The target is a YdhG-like domain-containing protein from an unclassified Candidatus Dadabacteria organism, and the sequence used may be a single domain of it. The site spreads across several strands and their neighboring loops, with a small contribution from a helix.

Target sequence: MTIDEYMAKVPAGRRGRVEEIMGRTRSWFPDARITIRYRIPTFVIGRNWVSVANQKGYVSVYTCSQEHIAPYIEKHPGIKHGTGCLNFRDRDEIDFGDLMEVVSRALTMKKA

The binder is a helical miniprotein of 63 residues, starting from: SKEEERRRKLYAEAIEEVKNIKDPEERFDAFMDKLLEKIPDEEAAAIIENLYLLEELRKLVAQ

Structure prediction before any mutation:
Amino acid sequence: MTIDEYMAKVPAGRRGRVEEIMGRTRSWFPDARITIRYRIPTFVIGRNWVSVANQKGYVSVYTCSQEHIAPYIEKHPGIKHGTGCLNFRDRDEIDFGDLMEVVSRALTMKKA
Amino acid sequence: SKEEERRRKLYAEAIEEVKNIKDPEERFDAFMDKLLEKIPDEEAAAIIENLYLLEELRKLVAQ
Repeated sequence: MTIDEYMAKVPAGRRGRVEEIMGRTRSWFPDARITIRYRIPTFVIGRNWVSVANQKGYVSVYTCSQEHIAPYIEKHPGIKHGTGCLNFRDRDEIDFGDLMEVVSRALTMKKA
Repeated sequence: SKEEERRRKLYAEAIEEVKNIKDPEERFDAFMDKLLEKIPDEEAAAIIENLYLLEELRKLVAQ
């Protein structure tokens, strides 16, 4: 499955948000490789990664650690989240300045 | 539980389908592809959001 094939399956009402997150990530980290991993768009630098996906109730940004998402959650305590992911409901605004920090941590912080 | 047993059977099935892949990272990625095809989207999302479960699955596939 290609990125274009994935995006074609995203509902029209969600597609713009997924595209904006991906577009900003590409702009922030132009050296990141883009691929499909776990059936979702994933940006990769070495062993570091961040993924963006449409889900039933929200658009999600996945990382491998709570440490990566913690700064966003601290500033936006009402946001839904998993153990390493941010879950943006349709009514949630995305703060792209704060999201840039999450993505930066996910793509550049050393893994143990 | 019956749900846990169903899920473990699906894990075993997906492991068998990828057992011949030598590279551990490639094997785990292929395992995830096979597993996620076998379950509803809501269940797939729940697995992907859970870092602790993903680590346990990685260990399971590495065996």

All structures and binding effects described here are computed predictions, not experimental results. Each design is compared with the working design, the best one up to that point.

The first design, I48L/L51A, is predicted to be beneficial. The starting binder has no reliable placement on the target, whereas this one docks. Leu48, in binder helix 3, rests against target Tyr38 and Tyr62. Ala51, in helix 4, sits against target Ser65 and Thr83 and hydrogen-bonds to Thr83 through its backbone. A small side chain may let the backbone approach this loop, although neither edit is tested alone. This becomes the working design.

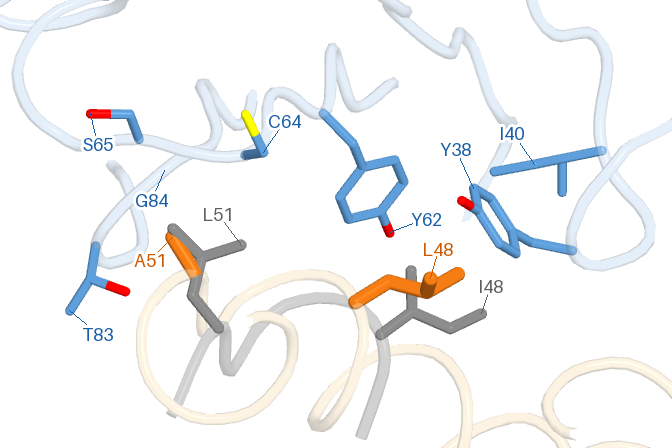
L51A and I48L near target Tyr38, Tyr62, Ser65 and Thr83, with old side chains in gray, new ones in orange and target residues in blue. Dashes in these pictures mark polar contacts in a single prediction; a bond that most other predictions lack is treated as absent in the text.

With F28N/E37Y/N50Y/A51D, predicted affinity decreases sharply, and the model can no longer place the binder with confidence. Binder Phe28 and Glu37 have no consistent contacts to lose, and Asn50 only grazes target Thr83. Putting a charge in Ala51's close-fitting spot is a plausible cause, but any of the four edits could contribute.

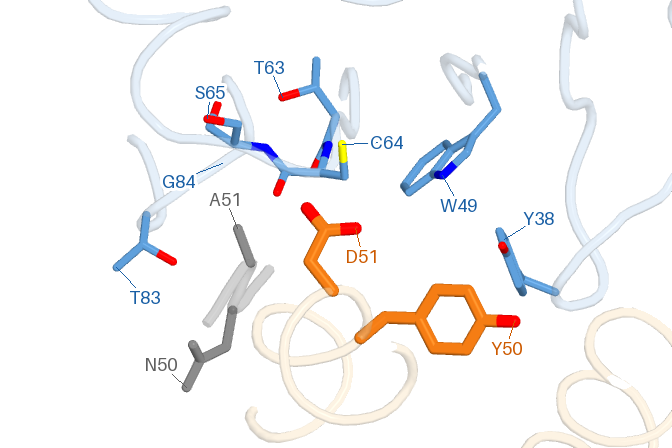
A51D and N50Y laid onto the earlier design's pose, near target Cys64, Ser65 and Thr83.

M32A/L48Y/Y52R/L54F is inferior by the score and also leaves the docking uncertain. It replaces four packing residues at once: binder Met32 on target Tyr38, Leu48 on Tyr38 and Tyr62, Tyr52 on Thr83, and Leu54 on Trp49. Reshaping so much nonpolar surface probably spoils the fit.

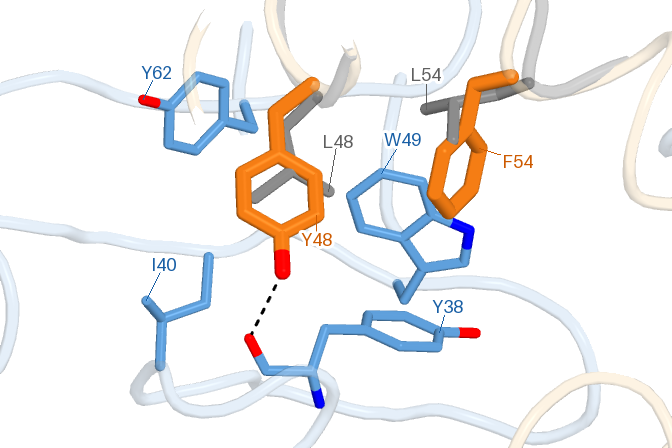
L48Y and L54F beside target Tyr38, Ile40, Trp49 and Tyr62.

The design carrying L36W/E37N/A45T/E55Q is predicted to bind more tightly. In binder helix 2, Leu36 reaches only target Tyr38, while the broader Trp36 also covers Arg39. Binder Asn37 adds a hydrogen bond to that arginine. In helix 3, Thr45 settles against target Gln55, which Ala45 only brushes. The binder's own residue 55 has no lasting contact before or after. Although binder Glu49 loses its packing on target Tyr62 and its backbone bond to Thr83, all four edits enter the working design.

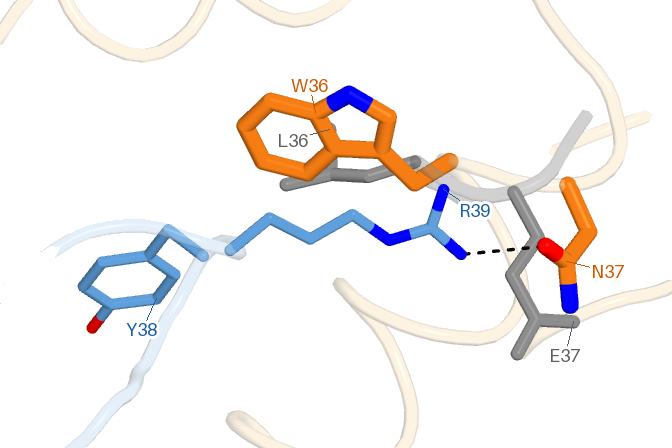
L36W and E37N next to target Tyr38 and Arg39.

Q55A is predicted to be neutral. Neither glutamine nor alanine at this helix 4 position of the binder engages the target consistently, which suggests that E55Q contributes little to the preceding gain. The working design keeps Gln55.

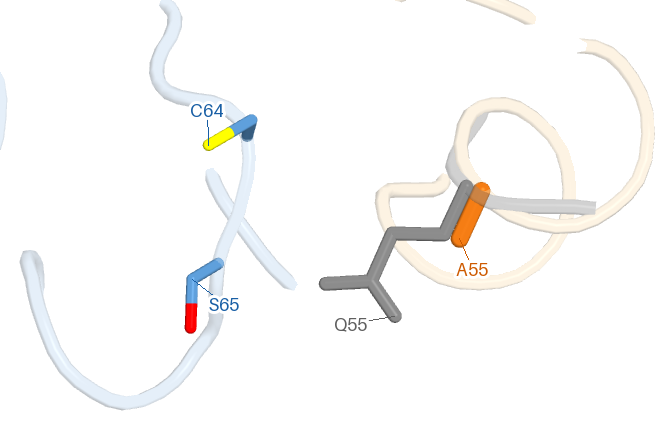
Q55A with target Cys64 and Ser65.

E25N likewise leaves predicted affinity essentially unchanged. Binder Asn25, in helix 2, still lies against target Arg47 but cannot form the glutamate's salt bridge. Elsewhere, binder Trp36 gains hydrogen bonds to target Tyr38 and Arg39, and Asp41 pairs with Arg39, while Asn37 loses its bond. These shifts may cancel out, or the salt bridge may be worth little. Glu25 stays.

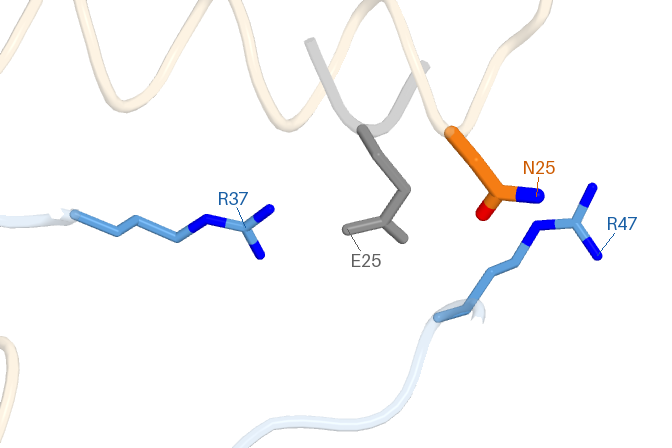
E25N alongside target Arg37 and Arg47.

After W36I, the binder is predicted to bind more weakly. Isoleucine touches the same target residues, Tyr38 and Arg39, so the contacts alone do not explain the loss. A flat indole probably covers an aromatic ring and an arginine better than a short, branched side chain does. Trp36 is retained.

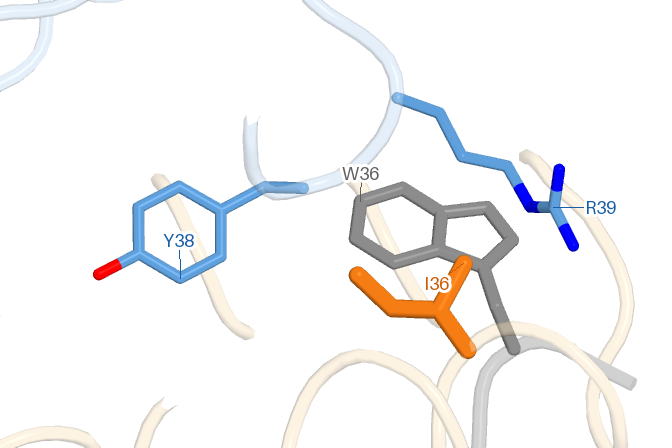
W36I against target Tyr38 and Arg39.

N37Q is predicted to be deleterious. The binder keeps an amide here, but one extra methylene turns the hydrogen bond with target Arg39 into a glancing contact. Side-chain length appears to matter as well as polarity, and Asn37 remains.

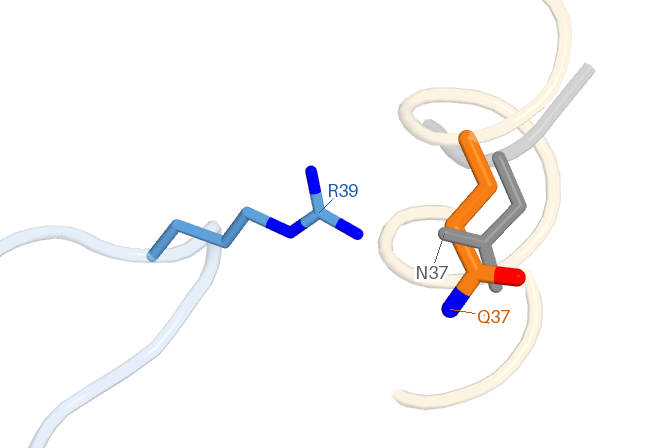
N37Q beside target Arg39.

L48F brings a large decrease in predicted affinity. Binder Phe48 keeps leucine's contacts with target Tyr38 and Tyr62 and reaches Ile40 and Trp49 too, while binder Asp29 gains a hydrogen bond to Tyr38. Touching more residues evidently does not ensure a better fit. The rigid ring may crowd a space that leucine fills comfortably, so Leu48 stays.

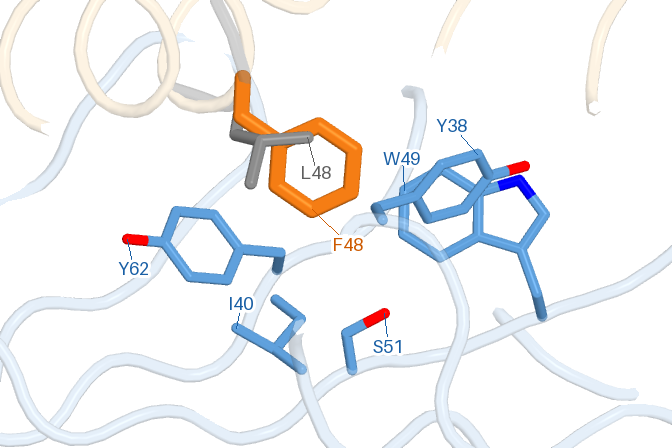
L48F among target Tyr38, Ile40, Trp49 and Tyr62.

By the score, F28M/N37Q/L48I/R58W is far inferior. In the working design, binder Phe28 packs against target Tyr38 and Arg58 hydrogen-bonds to it, and neither replacement holds a contact. Gln37 again gives up the bond to target Arg39. Ile48 keeps both tyrosine partners, though with a different shape. Added packing of binder Glu49 on target Tyr62 and Ala51 on Thr83 does not compensate. Of these edits, only N37Q has been shown to be unfavorable alone.

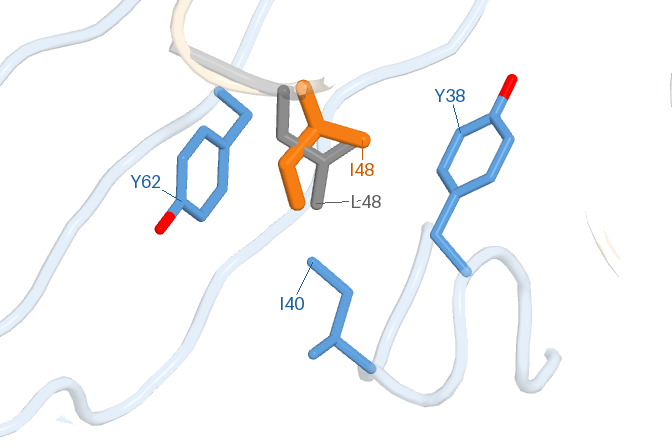
L48I near target Tyr38, Ile40 and Tyr62.

With D29L, predicted affinity increases greatly. Asp29, in binder helix 2, forms a salt bridge with target Arg37. Leucine gives that up, but stays against the arginine and extends onto Tyr38. Binder Glu25 takes over the bridge to Arg37 as its packing on Arg47 disappears. Binder Trp36 gains a hydrogen bond to the backbone of target Tyr38, and Ala51 loses contact with Ser65. The likely benefit is nonpolar cover for the tyrosine and the arginine's aliphatic stem, with the charge still paired. This becomes the working design.

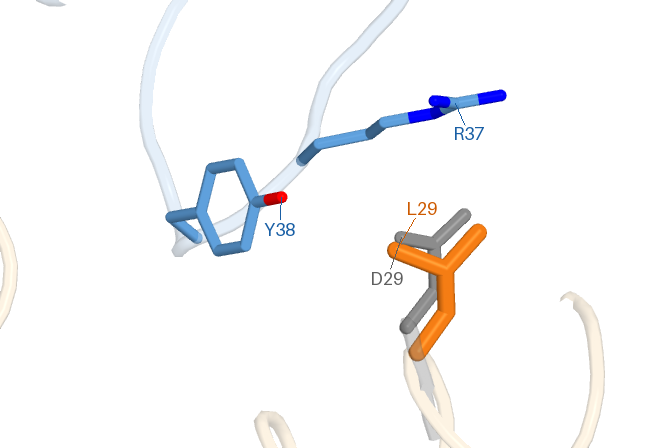
D29L beside target Arg37 and Tyr38.

F28Y/M32F/A51K/R58H is predicted to be strongly deleterious. Several of its contacts look attractive: binder Tyr28 hydrogen-bonds to target Tyr38, Phe32 packs there as methionine does, and Lys51 spans Cys64, Ser65 and Thr83 while keeping the backbone bond. His58 also removes the positive charge that binder Arg58 holds near target Lys111. However, binder Leu29 loses contact with Tyr38. Added bulk around that tyrosine or at position 51 may be responsible, but the effects cannot be separated.

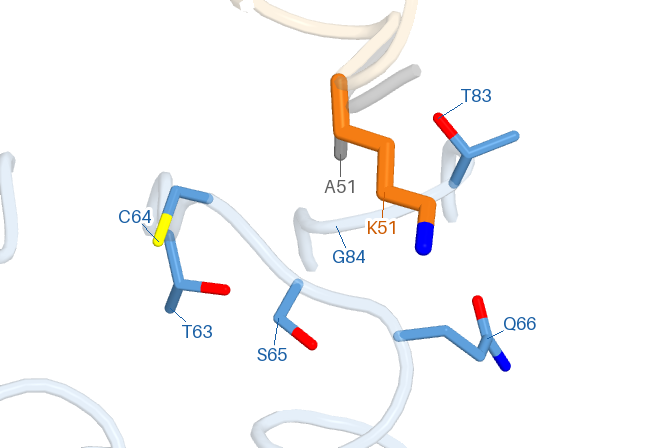
A51K near target Cys64, Ser65, Gln66 and Thr83.

L29N/W36E/A51Q/R58W is predicted to bind much more weakly, with no dependable binding mode. Polar residues replace binder Leu29 and Trp36, which together cover target Arg37, Tyr38 and Arg39, and glutamine enlarges the side chain that sits against target Cys64. The cost of losing Leu29 and Trp36 would fit the earlier single edits at those positions.

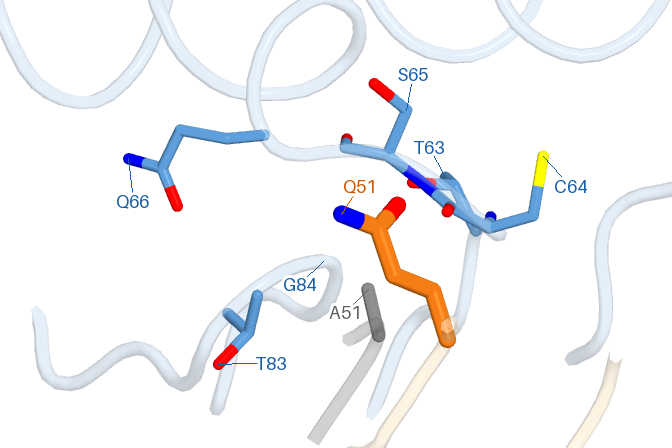
A51Q near target Cys64, Ser65, Gln66 and Thr83.

Predicted affinity also falls steeply for L29N/W36Y/L48I/E49F, and the docking again becomes uncertain. Besides changing three binder residues that pack on target Tyr38, it removes Glu49. In the working design, this helix 3 glutamate hydrogen-bonds to target Tyr58 and Asn87, lies against Cys85 and makes a backbone-to-backbone bond with Thr83. Phenylalanine cannot supply the side-chain hydrogen bonds.

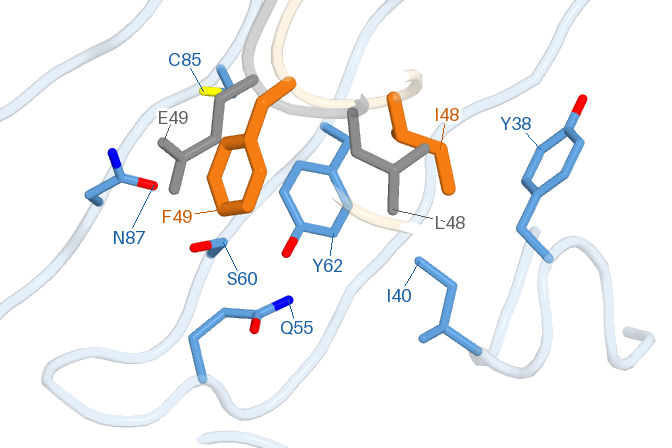
E49F and L48I with target Tyr38, Tyr62, Cys85 and Asn87.

D33L/L48M/E49K/R58E is much inferior by the score and yields no trustworthy placement. It removes the salt bridge from binder Asp33 to target Arg39, swaps Leu48 for a more flexible chain and reverses the charge of Glu49. Glu58 could in principle complement target Lys111, but any such benefit is hidden by the other changes.

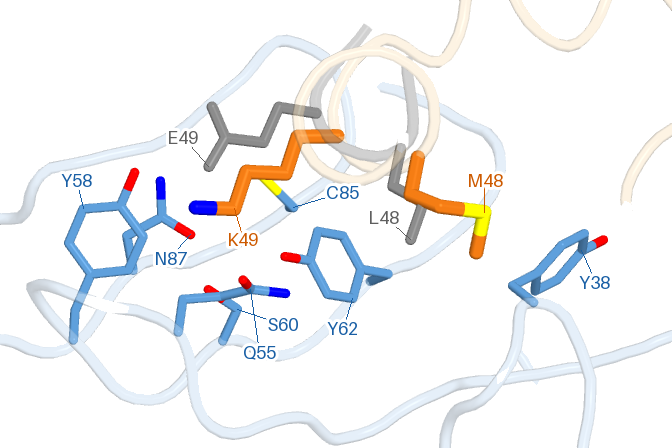
E49K and L48M laid onto the earlier design's pose, near target Tyr38, Tyr58, Tyr62 and Asn87.

E49Q is predicted to be deleterious. Binder Gln49 preserves the hydrogen bond to target Asn87, the packing on Cys85 and the backbone bond to Thr83, but exchanges Tyr58 for Tyr62, which it both bonds to and packs against. A carboxylate is a stronger acceptor than an amide, which may explain the preference. Glu49 is kept.

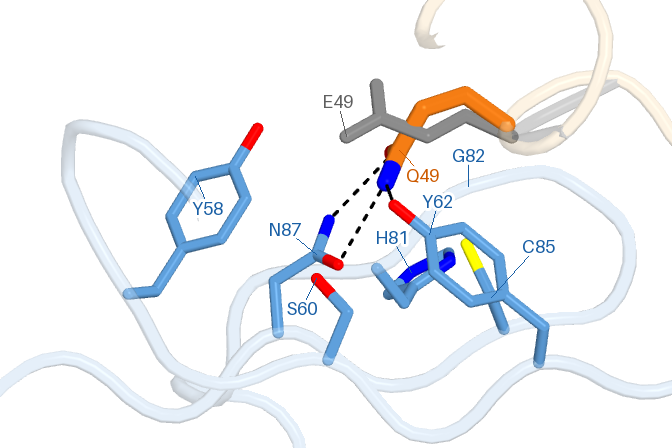
E49Q among target Tyr58, Tyr62, Cys85 and Asn87.

The best design overall combines D29L/L36W/E37N/A45T/I48L/L51A/E55Q. It is far superior to the start by the score, and its interface is modelled with confidence.

Final sequence: SKEEERRRKLYAEAIEEVKNIKDPEERFLAFMDKLWNKIPDEEATAILENAYLLQELRKLVAQ

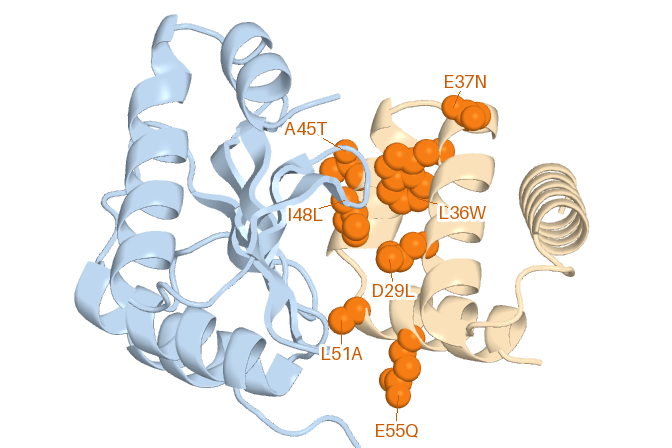
The whole final complex, with the target in pale blue, the binder in pale orange and side chains that differ from the start as orange spheres.

The predictions favor a binder that covers target Tyr38 with well-fitted nonpolar side chains and pairs the arginines on either side of it. In binder helix 2, this means leucine rather than aspartate at 29, tryptophan at 36 and a short amide at 37 to bond with target Arg39. Met32 completes the packing, and Glu25 and Asp33 provide the salt bridges, although Met32 and Asp33 are never changed alone.

In binder helix 3, the predictions favor leucine at 48 against target Tyr38 and Tyr62, and glutamate at 49 toward Tyr58 and Asn87. On weaker evidence from combined edits, they favor a small residue at 51, with its backbone bonded to target Thr83. Binder Thr45, Tyr52 and Leu54 add contacts with target Gln55, Thr83 and Trp49, respectively. Binder position 55 appears tolerant, and the like-charge pairing of Arg58 with target Lys111 remains unresolved. The changes to avoid are an aromatic ring at 48, a smaller side chain at 36, a longer amide at 37, loss of the carboxylate at 49 and, probably, bulk or charge at 51.